The target was the flagellar protein FliT from a Verrucomicrobiales bacterium.

Target sequence: MMKTDSTTTLLREWKRLSDAESTAITLRDWDELNRLLDEKSRLQGLLDDYEAEDYNAEGRALVSELINRTTLNQARLETEMTVVQGQIQDTDRAASNIRKVDQAYGAKPADNYWQTYS

Starting nanobody, numbered sequentially along the chain: QVQLVESGGGLVQAGDSLTLSCAASGRTYTLFGIGWFRQHPGKEREFVASIGTASGRTYYADSVKGRFTISRDDVKNMVYLQMNSLKPEDTAVYYCAASLLPGRSSNAELYDYWGQGTQVTVSS

The two are predicted to dock like this:
């Protein structure tokens, strides 16, 4: 039985987390995304203990894949954040318009006045 | 993808302190490590210090231990090199470098992004 390289094992787990990260971004599951980012930070911290010169061929290939996945996930997140920011602005406009209508009609006895005479 | 810009170099006297700054922009969360290298005239770049982006663990060349401190500000995407007790032999162009490869390294060839460099000159 060949001993699995510890860095390769950590990089494979990183890849699984990166795939899950892509899904969480698409679904706007921010709680899951935060959990996954915490797990990735823990894996990154473990990898800091290793000498970068010591990666084998599989490990180096995994790093290349992780760089590509990270780039795609970042681009995806930027897109989703733009959509969310637009939704927040639309909500703020709707709230402002409702407040303007309320100010135009607020505290008018006329509605009660008309009901009383009819 | 990632750009690095150094600042803070200059002319100082032996015994002075100086802080170098490295501003990172672009896709910076892909970076696993950030370090400082320096190049003396006619020599190859030599490692000065590095910091892991996740762990915050720091590493220093023997020639600067106890005098230089690397630190970071993740909110500003800045990395700093505080240089105390400067000596004439610290005179060099200082480069900020960043790695896409996890793990520590003092080998310049394993750093993927480099700044333009900032000159530090220490007079006697």
């Amino acid at each position: 039985m060949m001993k699995t390289d510890s860095t390769t094992t950590l990089l494979r787990e990183w890849k699984r987390l990166s795939d899950a990260e892509s899904t969480a971004i698409t679904l706007r599951d921010w709680d899951e995304l935060n959990r996954l980012l915490d797990e990735k930070s823990r894996l990154q911290g473990l990898l800091d203990d290793y000498e970068a010169e010591d990666y084998n061929a599989e490990g180096r290939a995994l790093v290349s894949e992780l760089i590509n996945r990270t780039t795609l996930n970042q681009a995806r997140l930027e897109t989703e954040m733009t959509v969310v920011q637009g939704q927040i602005q639309d909500t703020d406009r709707a709230a402002s318009n409702i407040r303007k209508v309320d100010q135009a009609y607020g505290a008018k006895p006329a509605d009660n006045y008309w009901q009383t005479y009819s | 993808q990632v750009q690095l810009v150094e600042s803070g170099g200059g002319l100082v006297q032996a015994g002075d302190s100086l802080t170098l700054s490295c501003a990172a922009s672009g896709r910076t969360y892909t970076l696993f490590g950030i370090g400082w290298f320096r190049q003396h005239p006619g020599k190859e770049r030599e490692f000065v210090a590095s910091i892991g982006t996740a762990s915050g663990r720091t590493y220093y060349a023997d020639s600067v231990k106890g005098r230089f401190t690397i630190s970071r500000d993740d909110v500003k995407n800045m990395v700093y090199l505080q240089m105390n007790s400067l000596k004439p032999e610290d005179t060099a162009v200082y480069y900020c470098a960043a790695s896409l490869l996890p793990g520590r390294s003092s080998n310049a060839e394993l750093y993927d992004y480099w700044g333009q460099g900032t000159q530090v000159t220490v007079s006697s």

All structures and binding effects reported here were computed, not measured, and remain predictions however plausible they seem.

Carrying F32D/R104V, the first design was predicted to bind more weakly than the starting nanobody, the initial incumbent. Binder Phe32 in CDR1 had packed against target Trp14 and Gln44. Binder Arg104 in CDR3 had formed a salt bridge with target Glu51 and backbone hydrogen bonds with target Tyr50 and Ala52. The variant could not be placed reliably on the target, and the loss of the ring could not be separated from that of the positive charge.

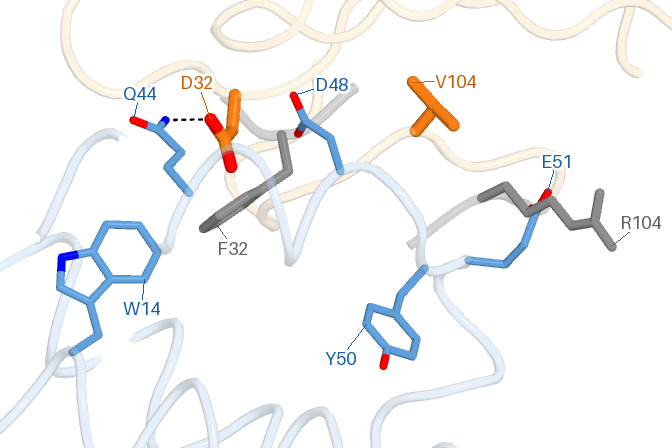
F32D/R104V near target Trp14, Gln44, Asp48, Tyr50 and Glu51, with old side chains gray, new ones orange and target residues blue. These views use one predicted model apiece and draw its polar contacts as dashes; the discussion ignores those that don't recur across predictions.

The next edit was Y29L, and the predicted result was a decline in binding. Binder Tyr29 in CDR1 had rested against target Thr70 and Gln74, hydrogen bonding to the latter. No dependable pose emerged with leucine, which offers neither a flat ring nor a polar group.

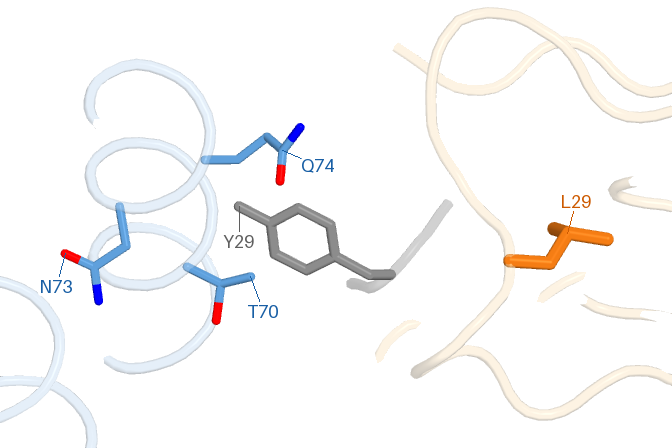
Y29L laid onto the earlier design's pose, beside target Thr70, Asn73 and Gln74.

Y29H had essentially no effect on predicted binding. Binder His29 kept the packing and hydrogen bond with target Gln74 but no longer contacted Thr70. A polar aromatic ring thus appeared sufficient here, although the incumbent retained tyrosine.

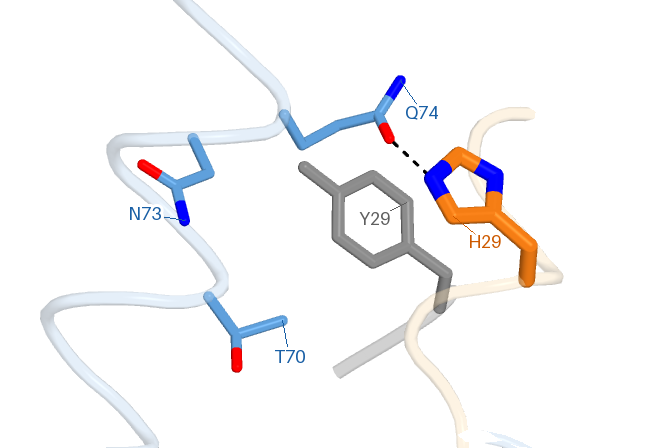
Y29H beside target Thr70, Asn73 and Gln74.

G52D/L101F was likely to be highly detrimental to binding relative to the incumbent. Binder Gly52 in CDR2 had only grazed target Asp48, while binder Leu101 in CDR3 had nestled against target Ala52, Tyr55 and Val63. The variant's binding mode was uncertain. Repulsion between aspartates or crowding by the larger phenylalanine could each have been responsible.

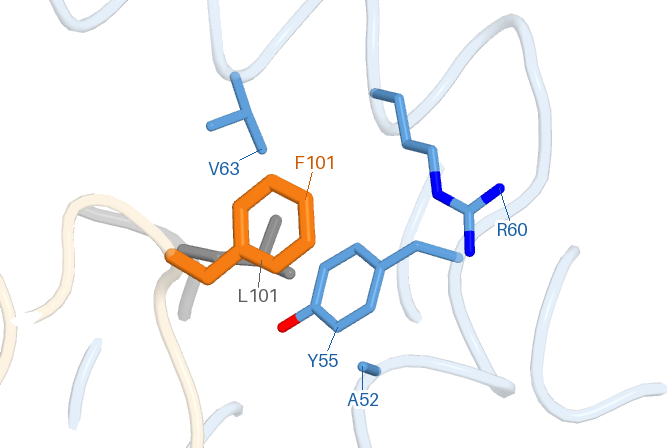
L101F among target Ala52, Tyr55, Arg60 and Val63.

When R104P/L110E was assessed, the design underperformed the incumbent in predicted binding. Proline removed both the charge and the backbone NH of binder Arg104, and glutamate replaced a CDR3 leucine that had lain against target Ala52 and Glu53. The complex could not be modelled with confidence, and this design alone did not distinguish the two edits.

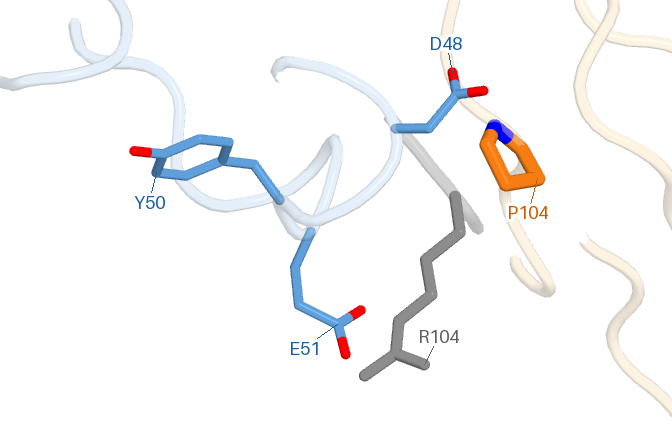
R104P laid onto the earlier design's pose, near target Asp48, Tyr50 and Glu51.

With L110R, the computed affinity stayed about where it was. Binder Arg110 still packed on target Ala52 but not on Glu53, which also lost its hydrogen bond from binder Ser105. Meanwhile, the backbone of binder Ala54 gained a hydrogen bond to target Asp48, and binder Arg57 packed on target Asp49. The Glu53 contacts seemed replaceable, but the edit was not kept.

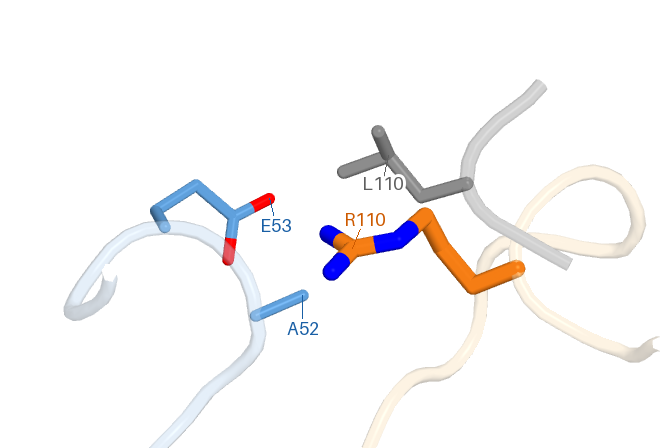
L110R beside target Ala52 and Glu53.

Carrying P102L, the design was probably a weaker binder than the incumbent. Binder Pro102 in CDR3 had sat against target Leu47, Tyr55 and Val63, with a backbone hydrogen bond to Tyr55. Leucine gave no trustworthy pose despite being hydrophobic, suggesting that proline's compact shape or its restraint of the loop mattered.

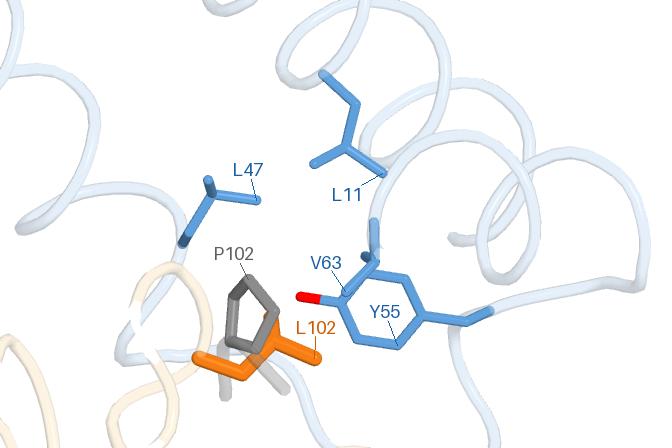
P102L among target Leu11, Leu47, Tyr55 and Val63.

Another edit, R104M, brought a decline in predicted binding, and its pose was uncertain. Methionine is long and can make the same backbone hydrogen bonds as arginine, but it cannot form a salt bridge with target Glu51. The result therefore pointed to a role for the charged end of binder Arg104.

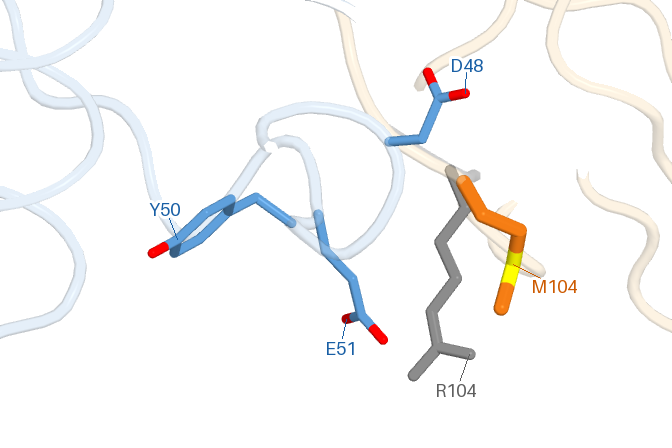
R104M near target Asp48, Tyr50 and Glu51.

L110E greatly improved predicted binding, and this design became the incumbent. Binder Glu110 kept the packing on target Ala52 and formed a salt bridge with target Arg60, which neither leucine nor arginine could supply. The contacts of binder positions 105 and 110 with target Glu53 were lost. In CDR1, binder Tyr29 gained packing on target Thr71, while binder Thr30 and Phe32 reached target Ile67. The new charge pair plausibly drove the gain, and the earlier decline with R104P/L110E now appeared to stem from the proline.

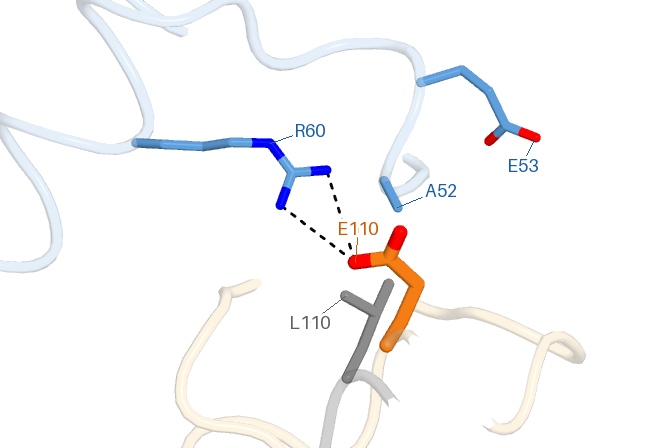
L110E near target Ala52, Glu53 and Arg60.

Y29N/Y59K was expected to be strongly detrimental relative to the new incumbent. Binder Asn29 hydrogen bonded to target Gln74 but gave up tyrosine's packing on Thr70, Thr71 and Gln74. In CDR2, binder Tyr59 had only brushed target Asp48 and Asp49, whereas Lys59 formed a salt bridge with target Glu51, and binder Arg104 lost its hold on that glutamate. Binder Arg27 also paired with target Glu78. The new salt bridges apparently did not offset the lost ring and the displaced arginine, though neither edit was tested alone.

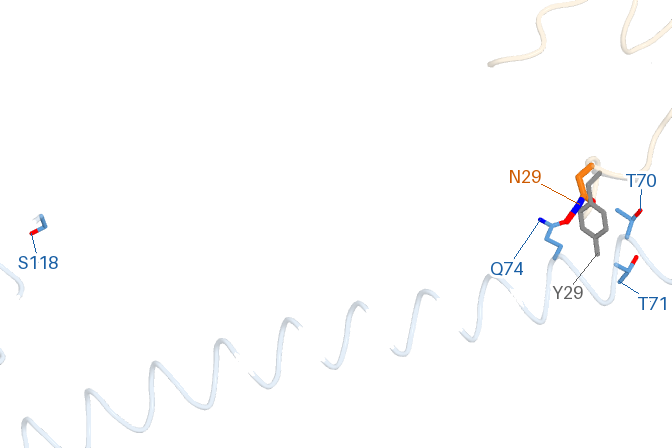
Y29N with target Thr70, Thr71, Gln74 and Ser118.

On assessment of L100R, the design outperformed the incumbent in predicted binding and replaced it. Binder Arg100 in CDR3 packed on target Ile67 as leucine had, presumably through its aliphatic stem. No new salt bridge appeared, so the contacts did not explain the gain.

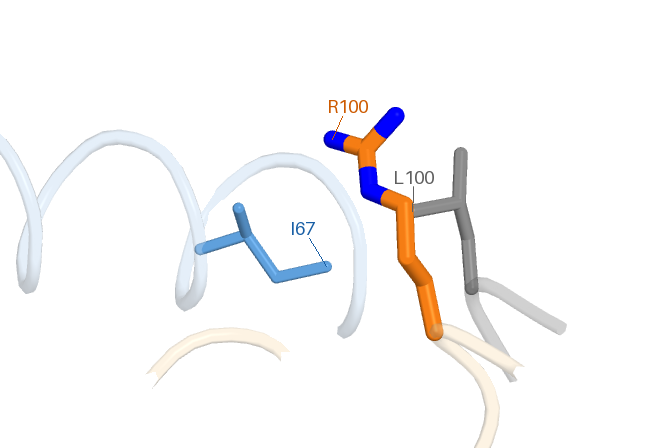
L100R beside target Ile67.

With R104P, now the sole edit to the incumbent, the computed affinity fell sharply. Binder Pro104 packed on target Asp48, having lost the salt bridge to Glu51 and the backbone hydrogen bonds to Tyr50 and Ala52. The pose shifted: binder Leu31 moved onto target Trp14 and Ile67, while binder Phe32 left Trp14, and binder Thr30 and Arg100 left Ile67. Arg104 thus seemed to help position the whole nanobody.

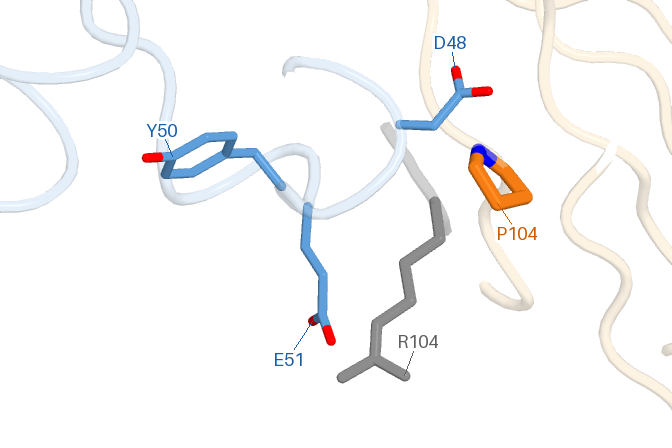
R104P near target Asp48, Tyr50 and Glu51.

Carrying L31Y/T53I, the design was probably a stronger binder, and it became the incumbent. Binder position 31 in CDR1 made no stable target contact before or after, and position 53 in CDR2 remained in only marginal contact with target Asp48. Binder Pro102 lost its packing on target Tyr55. These contacts did not account for the improvement, and neither edit could be credited individually.

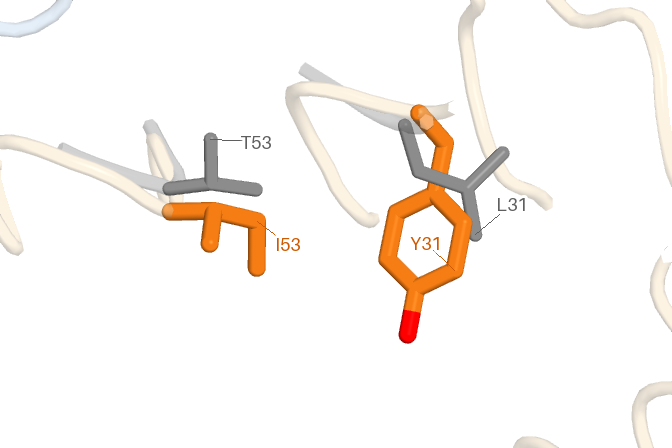
L31Y/T53I, with no target residue close enough to be drawn.

The edit S55G was then made, and the outcome was a large decline in predicted binding. Binder Ser55 in CDR2 had engaged target Asp48 through packing and through both side-chain and backbone hydrogen bonds. Glycine kept only the backbone bond. Binder Arg57 gained packing on Asp48, but binder Phe32 lost target Gln44. The serine hydroxyl was probably important to this acidic site, and glycine may also have loosened the loop.

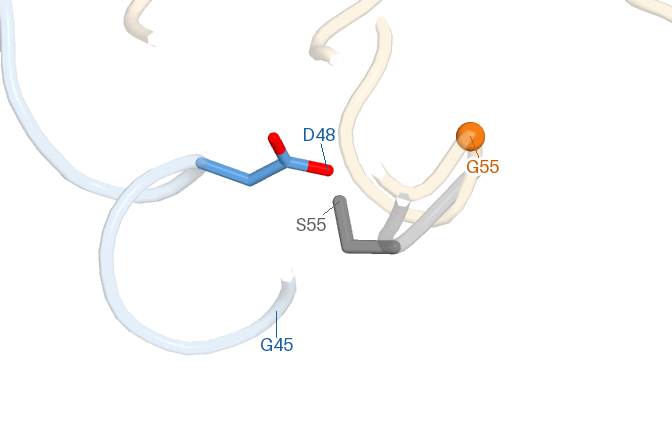
S55G beside target Gly45 and Asp48.

Y29R/F32W substantially weakened predicted binding. Binder Arg29 made no lasting contact where tyrosine had covered target Thr70, Thr71 and Gln74. Binder Trp32 kept phenylalanine's partners, target Trp14, Gln44 and Ile67, but the pose shifted and binder Pro102 traded packing on target Trp14 for Tyr55. Loss of the ring at position 29 was a plausible cause, although the bulk of tryptophan may have contributed.

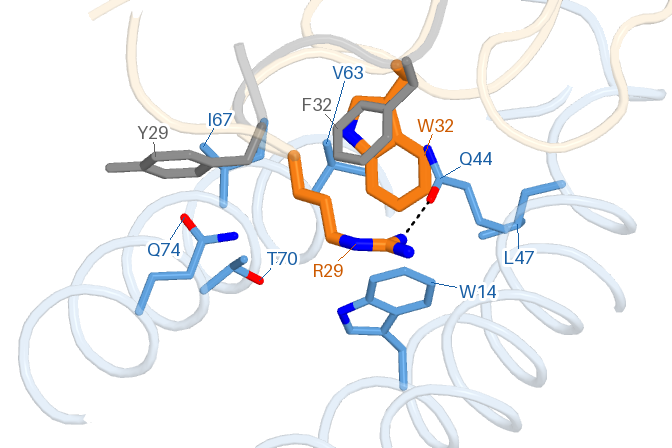
Y29R/F32W with target Trp14, Gln44, Leu47, Val63, Ile67, Thr70 and Gln74.

A54Y/R100L was likely to be very detrimental to binding relative to the incumbent. Binder Tyr54 in CDR2 kept alanine's packing on target Gln44 and added a backbone hydrogen bond to target Asp48. The restored binder Leu100, however, only skimmed target Val63 and Ile67, where arginine had packed on Ile67. Binder Pro102 again exchanged target Trp14 for Tyr55, and binder Arg104 lost its packing on target Glu51. Undoing the favorable L100R edit probably explained part of the decline, leaving the effect of tyrosine unresolved.

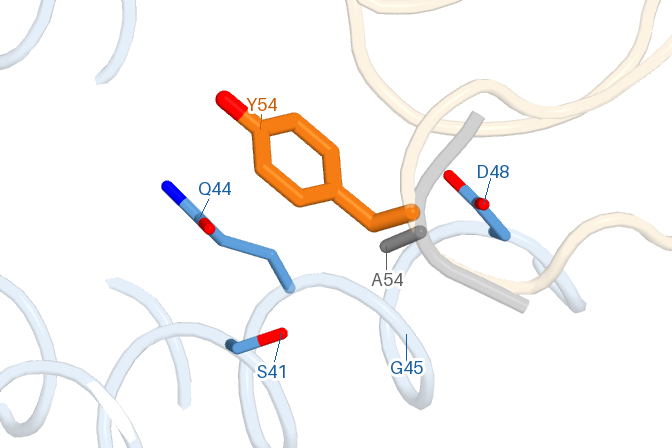
A54Y near target Ser41, Gln44, Gly45 and Asp48.

The best design overall carried L31Y/T53I/L100R/L110E. It was predicted to bind far better than the starting nanobody, with a confidently modelled interface.

Final sequence: QVQLVESGGGLVQAGDSLTLSCAASGRTYTYFGIGWFRQHPGKEREFVASIGIASGRTYYADSVKGRFTISRDDVKNMVYLQMNSLKPEDTAVYYCAASRLPGRSSNAEEYDYWGQGTQVTVSS

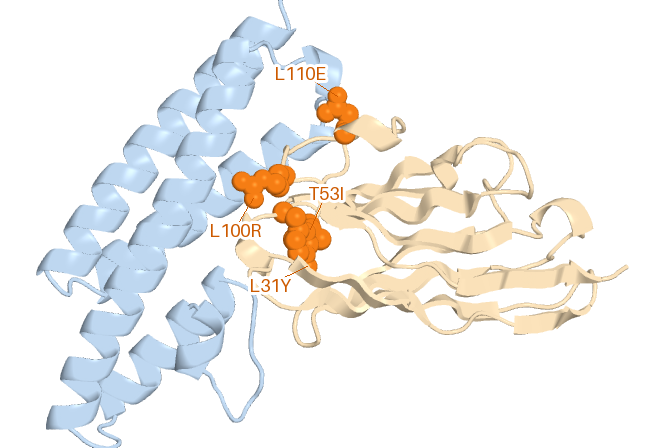
The final complex, with the target pale blue, the binder pale orange and side chains that differ from the start shown as orange spheres.

Overall, the predictions favored a binder that matched the target's charged residues: Glu110 opposite target Arg60, Arg104 opposite target Glu51 with its backbone bonded to the surrounding loop, and Ser55 and Arg57 opposite target Asp48 and Asp49. They also favored an aromatic ring at binder position 29 against target Thr70, Thr71 and Gln74, and the compact Pro102 against target Trp14, Leu47 and Val63. Binder Phe32 and Leu101 supplied further hydrophobic packing, although their replacements were tested only in pairs. Arg100 against target Ile67 and the Tyr31/Ile53 pair were preferred for reasons the contacts did not reveal.

The predictions argued against uncharged residues at binder position 104, especially proline, and against glycine at 55, leucine at 102 and non-aromatic side chains at 29. They also cautioned against adding a salt bridge at the expense of an established one.